Editing a nanobody against an ACAD9/ACADV-like protein

The target is an ACAD9/ACADV-like C-terminal domain-containing protein from a Verrucomicrobiota bacterium.

Target sequence, possibly one domain of the protein: MPVQGDQLRGHARQLGHLIRRFNFAVNRALITYREPILDMQLVQERIANAAMDLFASTCVLSRLDGEIQFARRNGDAAAPDHSAANLFLRQSFRRIRGFLAGLTNNDDKSVLATADSCLVEPHS

Starting nanobody, numbered sequentially along the chain: DVQLQASGGGSVQAGGSLRLSCVASQNIFSFLLMGWYRQVPGSQRERVALIFFGNIFYAGSVEGRFTISRDNAKNSIYLQMNNLKPEDSAVYYCRAGGRRTYWGQGTQVTVSS

Modelled complex:
């Protein structure tokens, strides 16, 4: 298993990549959809969810870094168990990747059309 | 549970100016979309000016006359309206959102000929 400093650096590198992907993916969505994006709530929601997970991940990573630095300064060779933070970051990064992939490649038209069908009471 | 408070409406002669303000009750740094809509009684609400992920969109009828801006430190957005015309008369609403959409209370703008 990697040492805690290596895990921290790995998370920081991945977070940086996801921030860049976020910016690229949103700009691509703006170019693809143009002004109609202002009415596309499902796309807006994916952007908002990705941004929220990016923010939360930044906060978790900052806290993790602070805990590691405190342990170093106080001569504690065994840092606290960070398994919950590592799990959150892995899950958060997976969610972010999913949200970003779905900005321009999605089934929204089909989903909305199916929902409209379901609002009409069928005979069958 | 975000509250948006719109203000700055009033009566003005054609050619005049007004500045609308919208203050959010909470930090707005997470809002992807912020801006202004307007509504005349009996009509649908129409987009006037929006900021979406750092990009600004204006309705064609107001481009060059209206300017939208944001002050994140004051949790506020503004609409500077210049060279007002009678057809700009409406109730103006601010909007903010991302996962959810929040609307302010309207502020009346009346432009007389």
């Amino acid at each position: 298993m990697p040492v805690q400093g290596d895990q921290l650096r790995g998370h920081a590198r991945q977070l940086g990549h996801l921030i860049r992907r976020f910016n690229f993916a949103v700009n691509r969505a703006l170019i693809t959809y143009r002004e109609p994006i202002l009415d596309m709530q499902l796309v807006q929601e994916r952007i908002a969810n990705a941004a929220m997970d990016l923010f939360a991940s930044t906060c978790v990573l900052s806290r993790l870094d602070g805990e590691i630095q405190f342990a170093r300064r106080n001569g504690d060779a065994a840092a606290p168990d960070h398994s919950a933070a590592n799990l959150f970051l892995r899950q958060s990064f997976r969610r972010i990747r999913g949200f970003l992939a779905g900005l321009t490649n999605n089934d929204d038209k089909s989903v909305l059309a199916t929902a409209d069908s379901c609002l009409v009471e069928p005979h069958s | 549970d975000v509250q948006l408070q719109a203000s700055g409406g009033g009566s003005v002669q054609a050619g005049g100016s007004l500045r609308l303000s919208c203050v959010a009750s909470q930090n707005i740094f997470s809002f992807l979309l912020m801006g202004w809509y307007r509504q005349v009684p009996g009509s649908q609400r129409e987009r006037v000016a929006l900021i979406f992920f750092g990009n600004i969109f204006y309705a064609g009828s107001v481009e060059g006359r209206f300017t939208i801006s944001r002050d994140n430190a004051k949790n506020s957005i503004y609409l500077q309206m210049n060279n007002l015309k009678p057809e700009d008369s409406a109730v103006y609403y601010c909007r903010a959102g991302g996962r959810r959409t929040y609307w302010g209370q309207g502020t009346q703008v009346t432009v007389s000929s």

All structures and binding effects here are computed rather than measured.

1. The first candidate carries L33W in CDR1 with R95Y and G98Y in CDR3. All three original residues only graze the target: L33 at its L38 and Q44, R95 at those and Q41, and G98 at Q41, Q44, E45 and A48. The prediction is that the edits weaken binding, so the starting design remains the incumbent, the best so far. No reliable pose emerges. Three aromatic rings may be too much bulk this close to the target's helical surface.

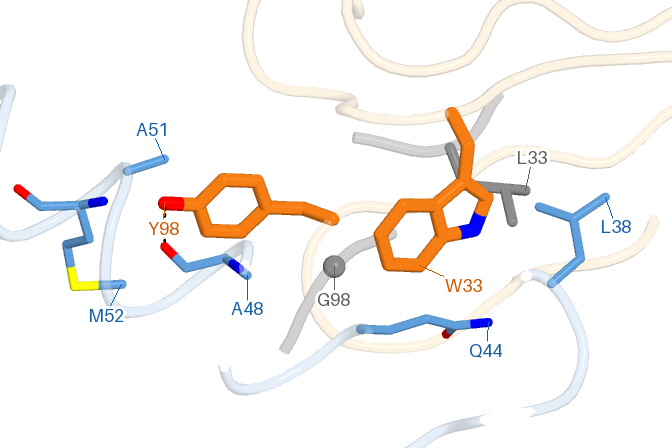
Binder edits G98Y and L33W near target L38, Q44, A48, A51 and M52, with old side chains gray, new ones orange and target residues blue. Here and below, any dashes link polar atoms that lie close in one sampled model; the text follows the consensus of the predictions, so the two can differ.

2. Two changes are made to the binder: L32S in CDR1, where leucine packs against target I47 and A48, and F57Y in CDR2, where phenylalanine rests on target E35 and L38. The predicted outcome for binding is a decline, and the incumbent stays. The candidate cannot be placed with confidence. A small, polar serine is plausibly a poor cover for the nonpolar patch that leucine occupies.

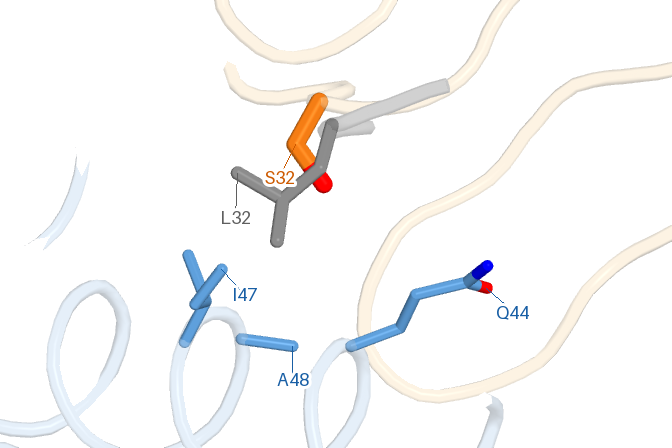
L32S overlaid on the incumbent's pose, beside target Q44, I47 and A48.

3. F57Y is tried alone, adding a hydroxyl to the ring that lies on target E35 and L38. With this edit, the binder is expected to bind about as tightly, and the incumbent is retained. Tyrosine keeps both contacts, and binder L50 now packs against target L38. Since the hydroxyl is tolerated, L32S is the likely cause of the decline in candidate 2.

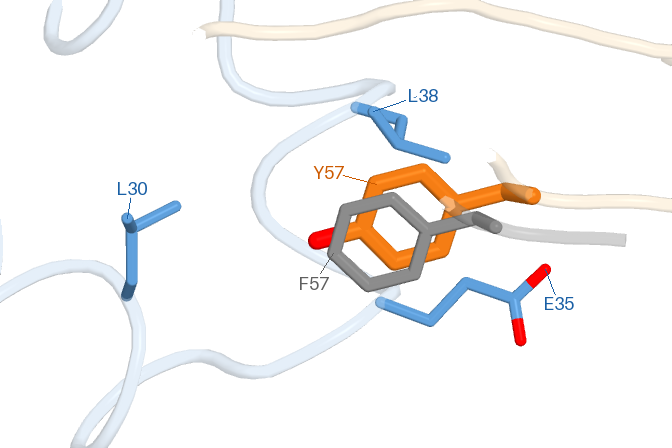
F57Y beside target L30, E35 and L38.

4. F53M and F57V replace two CDR2 rings, the first lying on target F22 and V26, the second on target E35 and L38. The pair is annotated as affinity-reducing in prediction and is set aside. No dependable pose is found. Valine may be too short to cover what F57 covers, though its effect cannot be separated from that of the methionine.

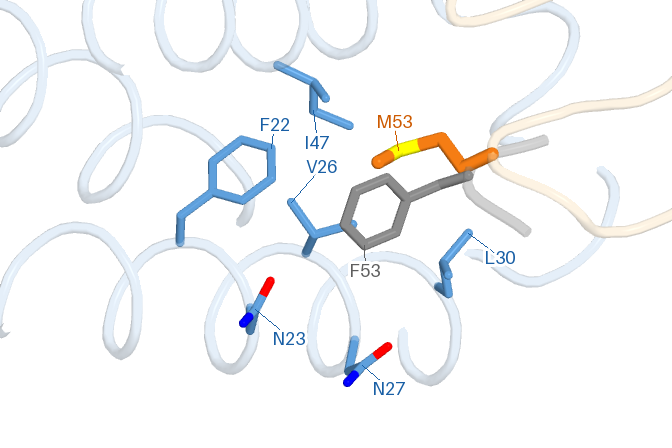
F53M among target F22, N23, V26, N27, L30 and I47.

5. S30L and L32V both fall in CDR1, where S30 has no stable contact with the target and L32 packs against its I47 and A48. The edits leave the binder's predicted hold tighter, and this candidate becomes the incumbent. V32 keeps both partners and adds target Q44, while binder L30 makes no lasting contact. Compact, branched valine may seat better against the helix, but a contribution from S30L cannot be excluded.

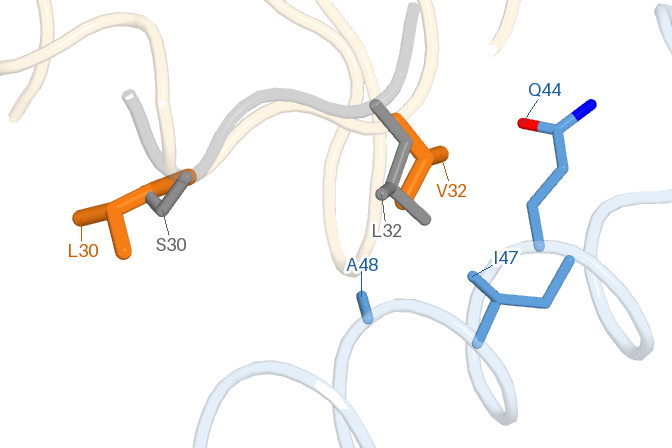
L32V and S30L, with target Q44, I47 and A48.

6. This candidate combines L50M, F52Y and F57L in CDR2. In the incumbent, L50 brushes target L38, F52 packs against target L30, I37, L38 and I47, and F57 against target L30, E35 and L38. The prediction is that binding stays about the same, and none of the edits is kept. M50 packs against target L38, but Y52 loses I47 and L57 retains only E35. Elsewhere, binder R95 hydrogen-bonds to target Q44, binder L33 packs against it, and binder F53 trades target F22 for L30. Gains and losses may cancel.

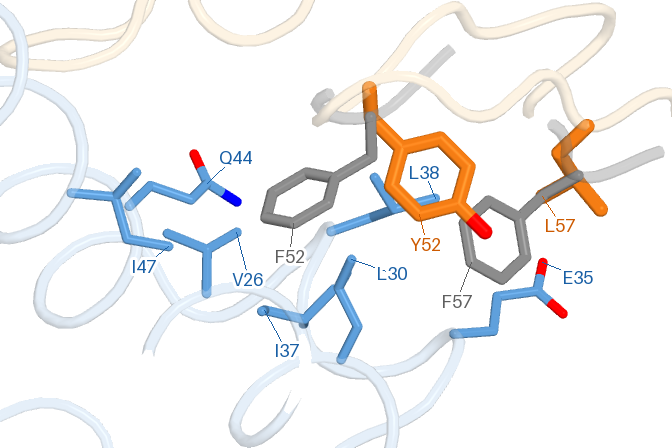
F52Y and F57L among target V26, L30, E35, I37, L38, Q44 and I47.

7. Three changes are made to the binder: L50M, F57Y and, in CDR3, T101H. L50 lies at the fringe of target L38, F57 covers target L30, E35 and L38, and T101 only skims target Q41. The predicted outcome is an improvement, and all three pass into the new incumbent. M50 packs against target L38, Y57 holds E35 and L38, and H101 packs against Q41 and Q44, although the backbone of binder G98 loses a hydrogen bond to target Q41. F57Y alone is neutral in candidate 3, so the gain may come from methionine's reach, from histidine's polar ring meeting the glutamines, or from the combination.

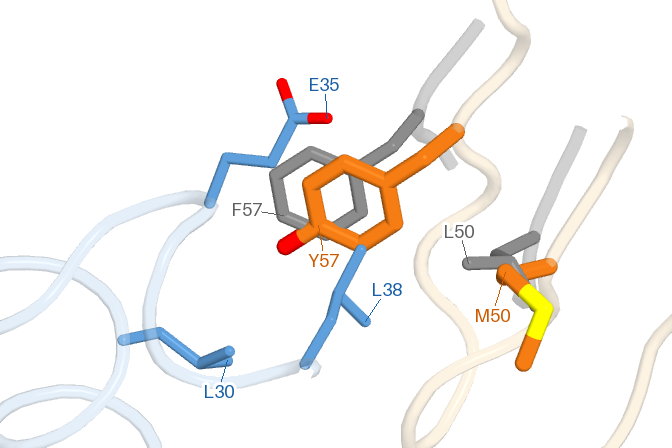
F57Y and L50M beside target L30, E35 and L38.

8. G97S adds a small side chain at a CDR3 position with no persistent target contact. With this edit, the binder is expected to bind more tightly, and the candidate takes over as incumbent. S97 only grazes target Q44, and binder F52 stops packing against that residue, so the contacts do not explain the gain. Serine allows fewer backbone conformations than glycine and may steady the loop.

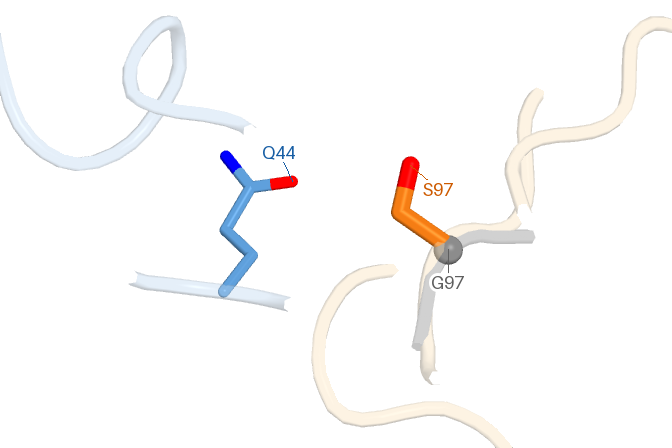
G97S near target Q44.

9. V32L restores the original leucine where valine packs against target Q44, I47 and A48, and N55T alters a CDR2 residue in slight contact with target L30. The predicted annotation is affinity-reducing, and the incumbent stands. L32 keeps target I47 and A48 but loses Q44, which binder F52 picks up; T55 remains as peripheral as the asparagine. Together with candidate 5, this suggests that valine fits position 32 better, although neither comparison isolates it.

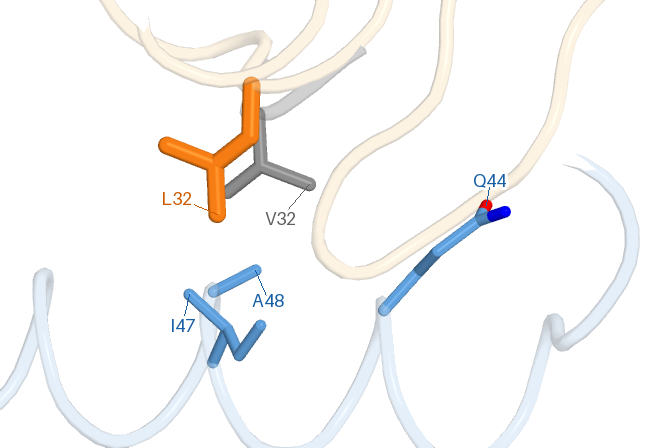
V32L beside target Q44, I47 and A48.

10. V32A trims the side chain lying on target Q44, I47 and A48, and Y57E replaces the ring on target E35 and L38. The pair leaves the predicted hold far looser and is discarded. The candidate has no trustworthy pose. Alanine probably leaves the nonpolar patch underfilled, while glutamate would bring a negative charge up to target E35. Either could account for the loss.

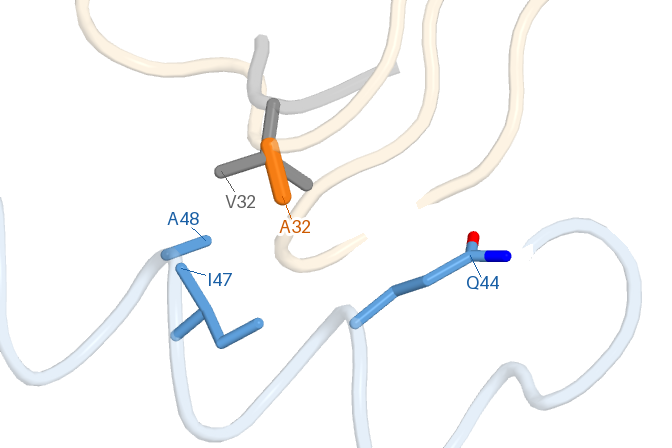
V32A beside target Q44, I47 and A48.

11. L33I, F53L and G98Y touch all three loops. Binder L33 skims target L38 and Q44, F53 packs against target F22, V26 and I47, and G98 lies lightly on target Q44, E45 and A48. The prediction is that the edits weaken binding, so the incumbent continues. I33 packs against target Q44, L53 keeps only I47, and Y98 reaches M52. Binder L30 gains target F55, and binder F52 and R95 engage Q44, but binder V32, Y57 and R99 lose Q44, E35 and A48, respectively. Such scattered changes suggest a shifted fit, perhaps to make room for the tyrosine.

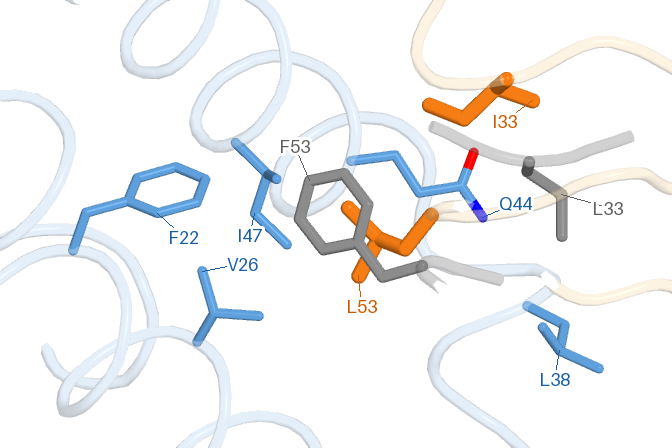
F53L and L33I among target F22, V26, L38, Q44 and I47.

12. One change is made to the binder: R99Q in CDR3, where arginine packs against target A48, N49 and M52 and hydrogen-bonds to N49. The predicted outcome is essentially no change, and the incumbent keeps its arginine. Glutamine reproduces both the packing and the hydrogen bond. The positive charge therefore seems dispensable when the side chain is still long and has a polar tip.

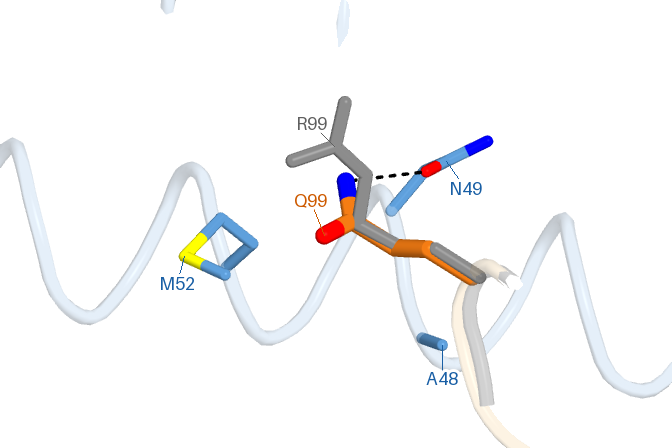
R99Q beside target A48, N49 and M52.

13. The edits are L33T, F53P and G98N. L33 brushes target L38 and Q44, F53 rests on target F22, V26 and I47, and G98 just meets target Q44, E45 and A48. With these edits, the binder is expected to bind far less tightly, and none is adopted. No convincing pose is obtained. Proline may distort CDR2, and the other two edits put polar groups close to the target, but their shares in the loss are unknown.

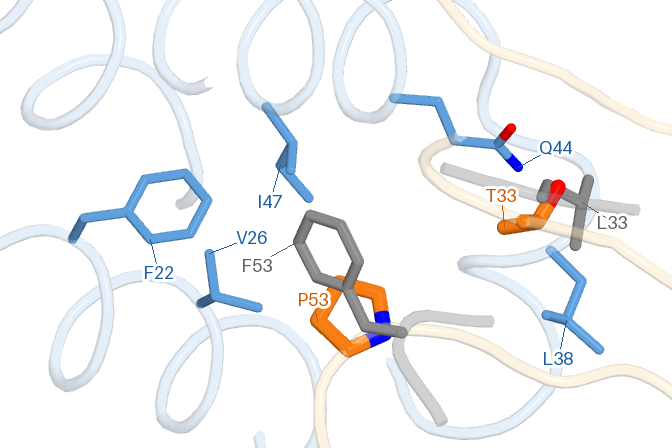
F53P and L33T among target F22, V26, L38, Q44 and I47.

14. F52L replaces the CDR2 ring that packs against the target's nonpolar L30, I37 and L38. Its predicted annotation is affinity-reducing, and F52 stays. Leucine touches the same residues, so the identity of the partners does not explain the decline. A broad, flat ring probably fills this patch more completely, which also fits the tolerance of tyrosine in candidate 6.

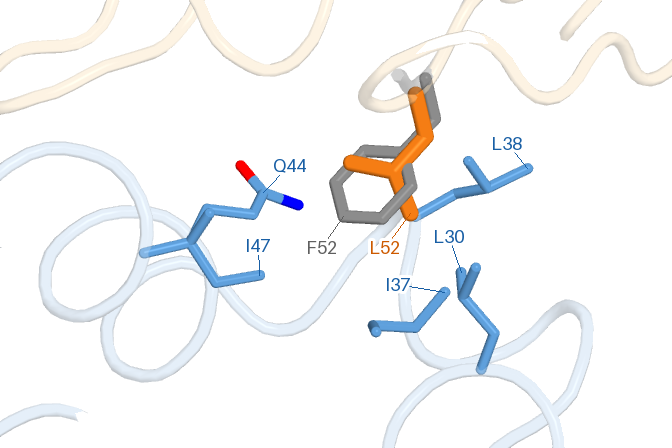
F52L among target L30, I37, L38, Q44 and I47.

15. V32E, F53R and R99L are made together. V32 lies on target Q44, I47 and A48, F53 on target F22, V26 and I47, and R99 on target A48, N49 and M52, with a hydrogen bond to N49. The edits leave the predicted hold much looser than the incumbent's and are dropped. The pose is too uncertain to read contacts from. Charges would face largely nonpolar surfaces at positions 32 and 53, and a leucine side chain cannot hydrogen-bond to target N49; any of these could contribute.

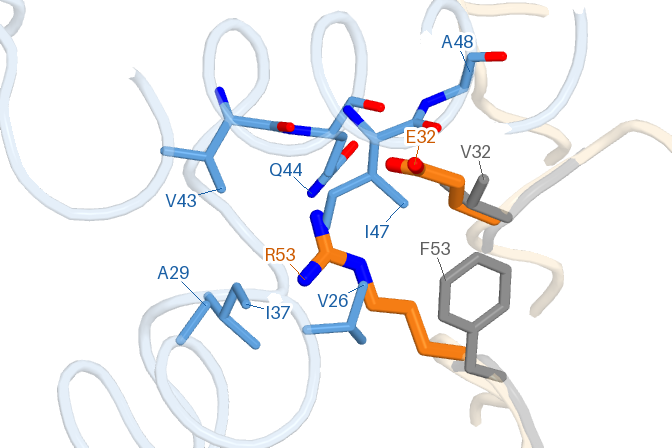
F53R and V32E overlaid on the incumbent's pose, near target V26, A29, I37, V43, Q44, I47 and A48.

16. I28L changes a CDR1 residue with no steady hold on the target, and F53L changes the ring on target F22, V26 and I47. The prediction is that the pair strengthens binding, making this candidate the incumbent. L28 still makes no stable contact and L53 keeps only target I47, while binder F29 gains target M52. A subtle reseating of CDR1 is possible, but the contacts give no clear explanation. F53L also appears in the decline of candidate 11, so the accompanying edits evidently matter.

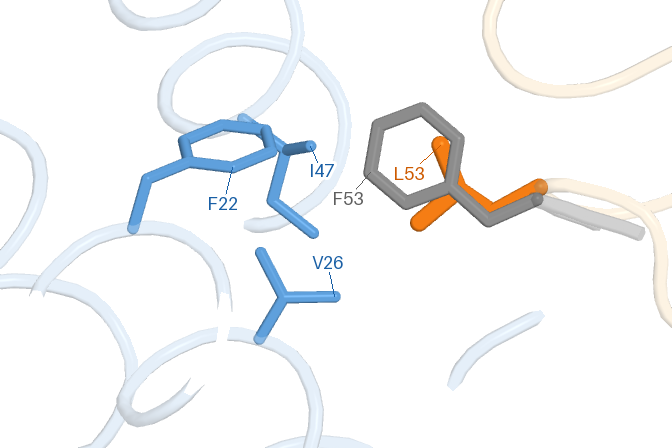
F53L beside target F22, V26 and I47.

17. Two changes are made to the binder: R95N, where arginine grazes target Q41, and R99I, where arginine packs against target A48 and N49 and hydrogen-bonds to N49. The predicted outcome is a steep decline, and the incumbent is unchanged. N95 has no stable contact, I99 keeps the packing without the hydrogen bond, and binder L30 loses target M52. Since glutamine preserves both that bond and predicted binding in candidate 12, the missing polar tip is a plausible cause, though R95N may also contribute.

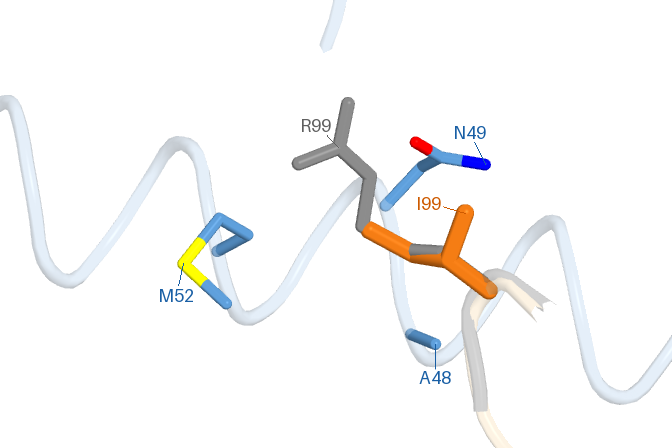
R99I beside target A48, N49 and M52.

The best design overall is candidate 16, which carries I28L, S30L, L32V, L50M, F53L, F57Y, G97S and T101H. It is predicted to bind far better than the starting nanobody, and its interface is modelled with confidence.

Final sequence: DVQLQASGGGSVQAGGSLRLSCVASQNLFLFVLMGWYRQVPGSQRERVAMIFLGNIYYAGSVEGRFTISRDNAKNSIYLQMNNLKPEDSAVYYCRASGRRHYWGQGTQVTVSS

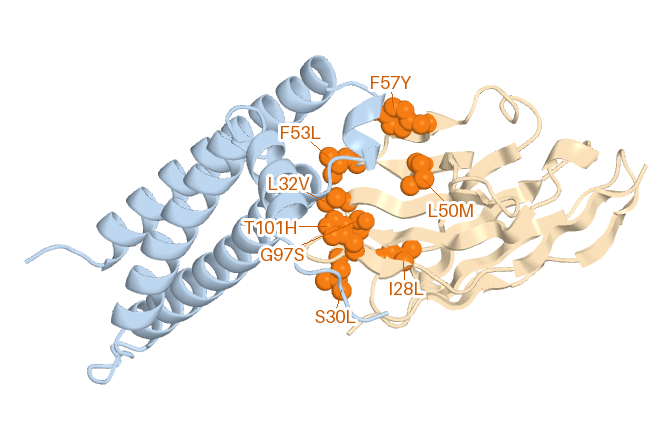
The final complex, with the target pale blue, the binder pale orange and side chains that differ from the start as orange spheres.

The predictions favor a binder that covers this target's nonpolar helical surfaces and meets the polar residues beside them. In CDR2, an aromatic ring suits position 52, against target L30, I37 and L38. Phenylalanine or tyrosine serves at 57, over target E35 and L38, with binder M50 also on L38. Leucine can suffice at 53, against target I47. In CDR1, compact, nonpolar V32 sits on target Q44 and A48, while binder F29 covers target M52 and F55 and binder L30 joins it on M52.

The favored polar partners are binder H101, which in the final model packs against target Q41 and E45 and hydrogen-bonds to E45, and arginine or glutamine at 99, hydrogen-bonding to target N49. Framework R47 forms salt bridges with target E35 and D39, although no candidate tests its importance. Serine is preferred to glycine at binder position 97.

The predictions disfavor leucine at binder position 52 and serine at 32. On the weaker evidence of combined edits, they also argue against alanine or glutamate at 32, proline or arginine at 53, valine or glutamate at 57, tyrosine or asparagine in place of G98, and purely nonpolar side chains at 99.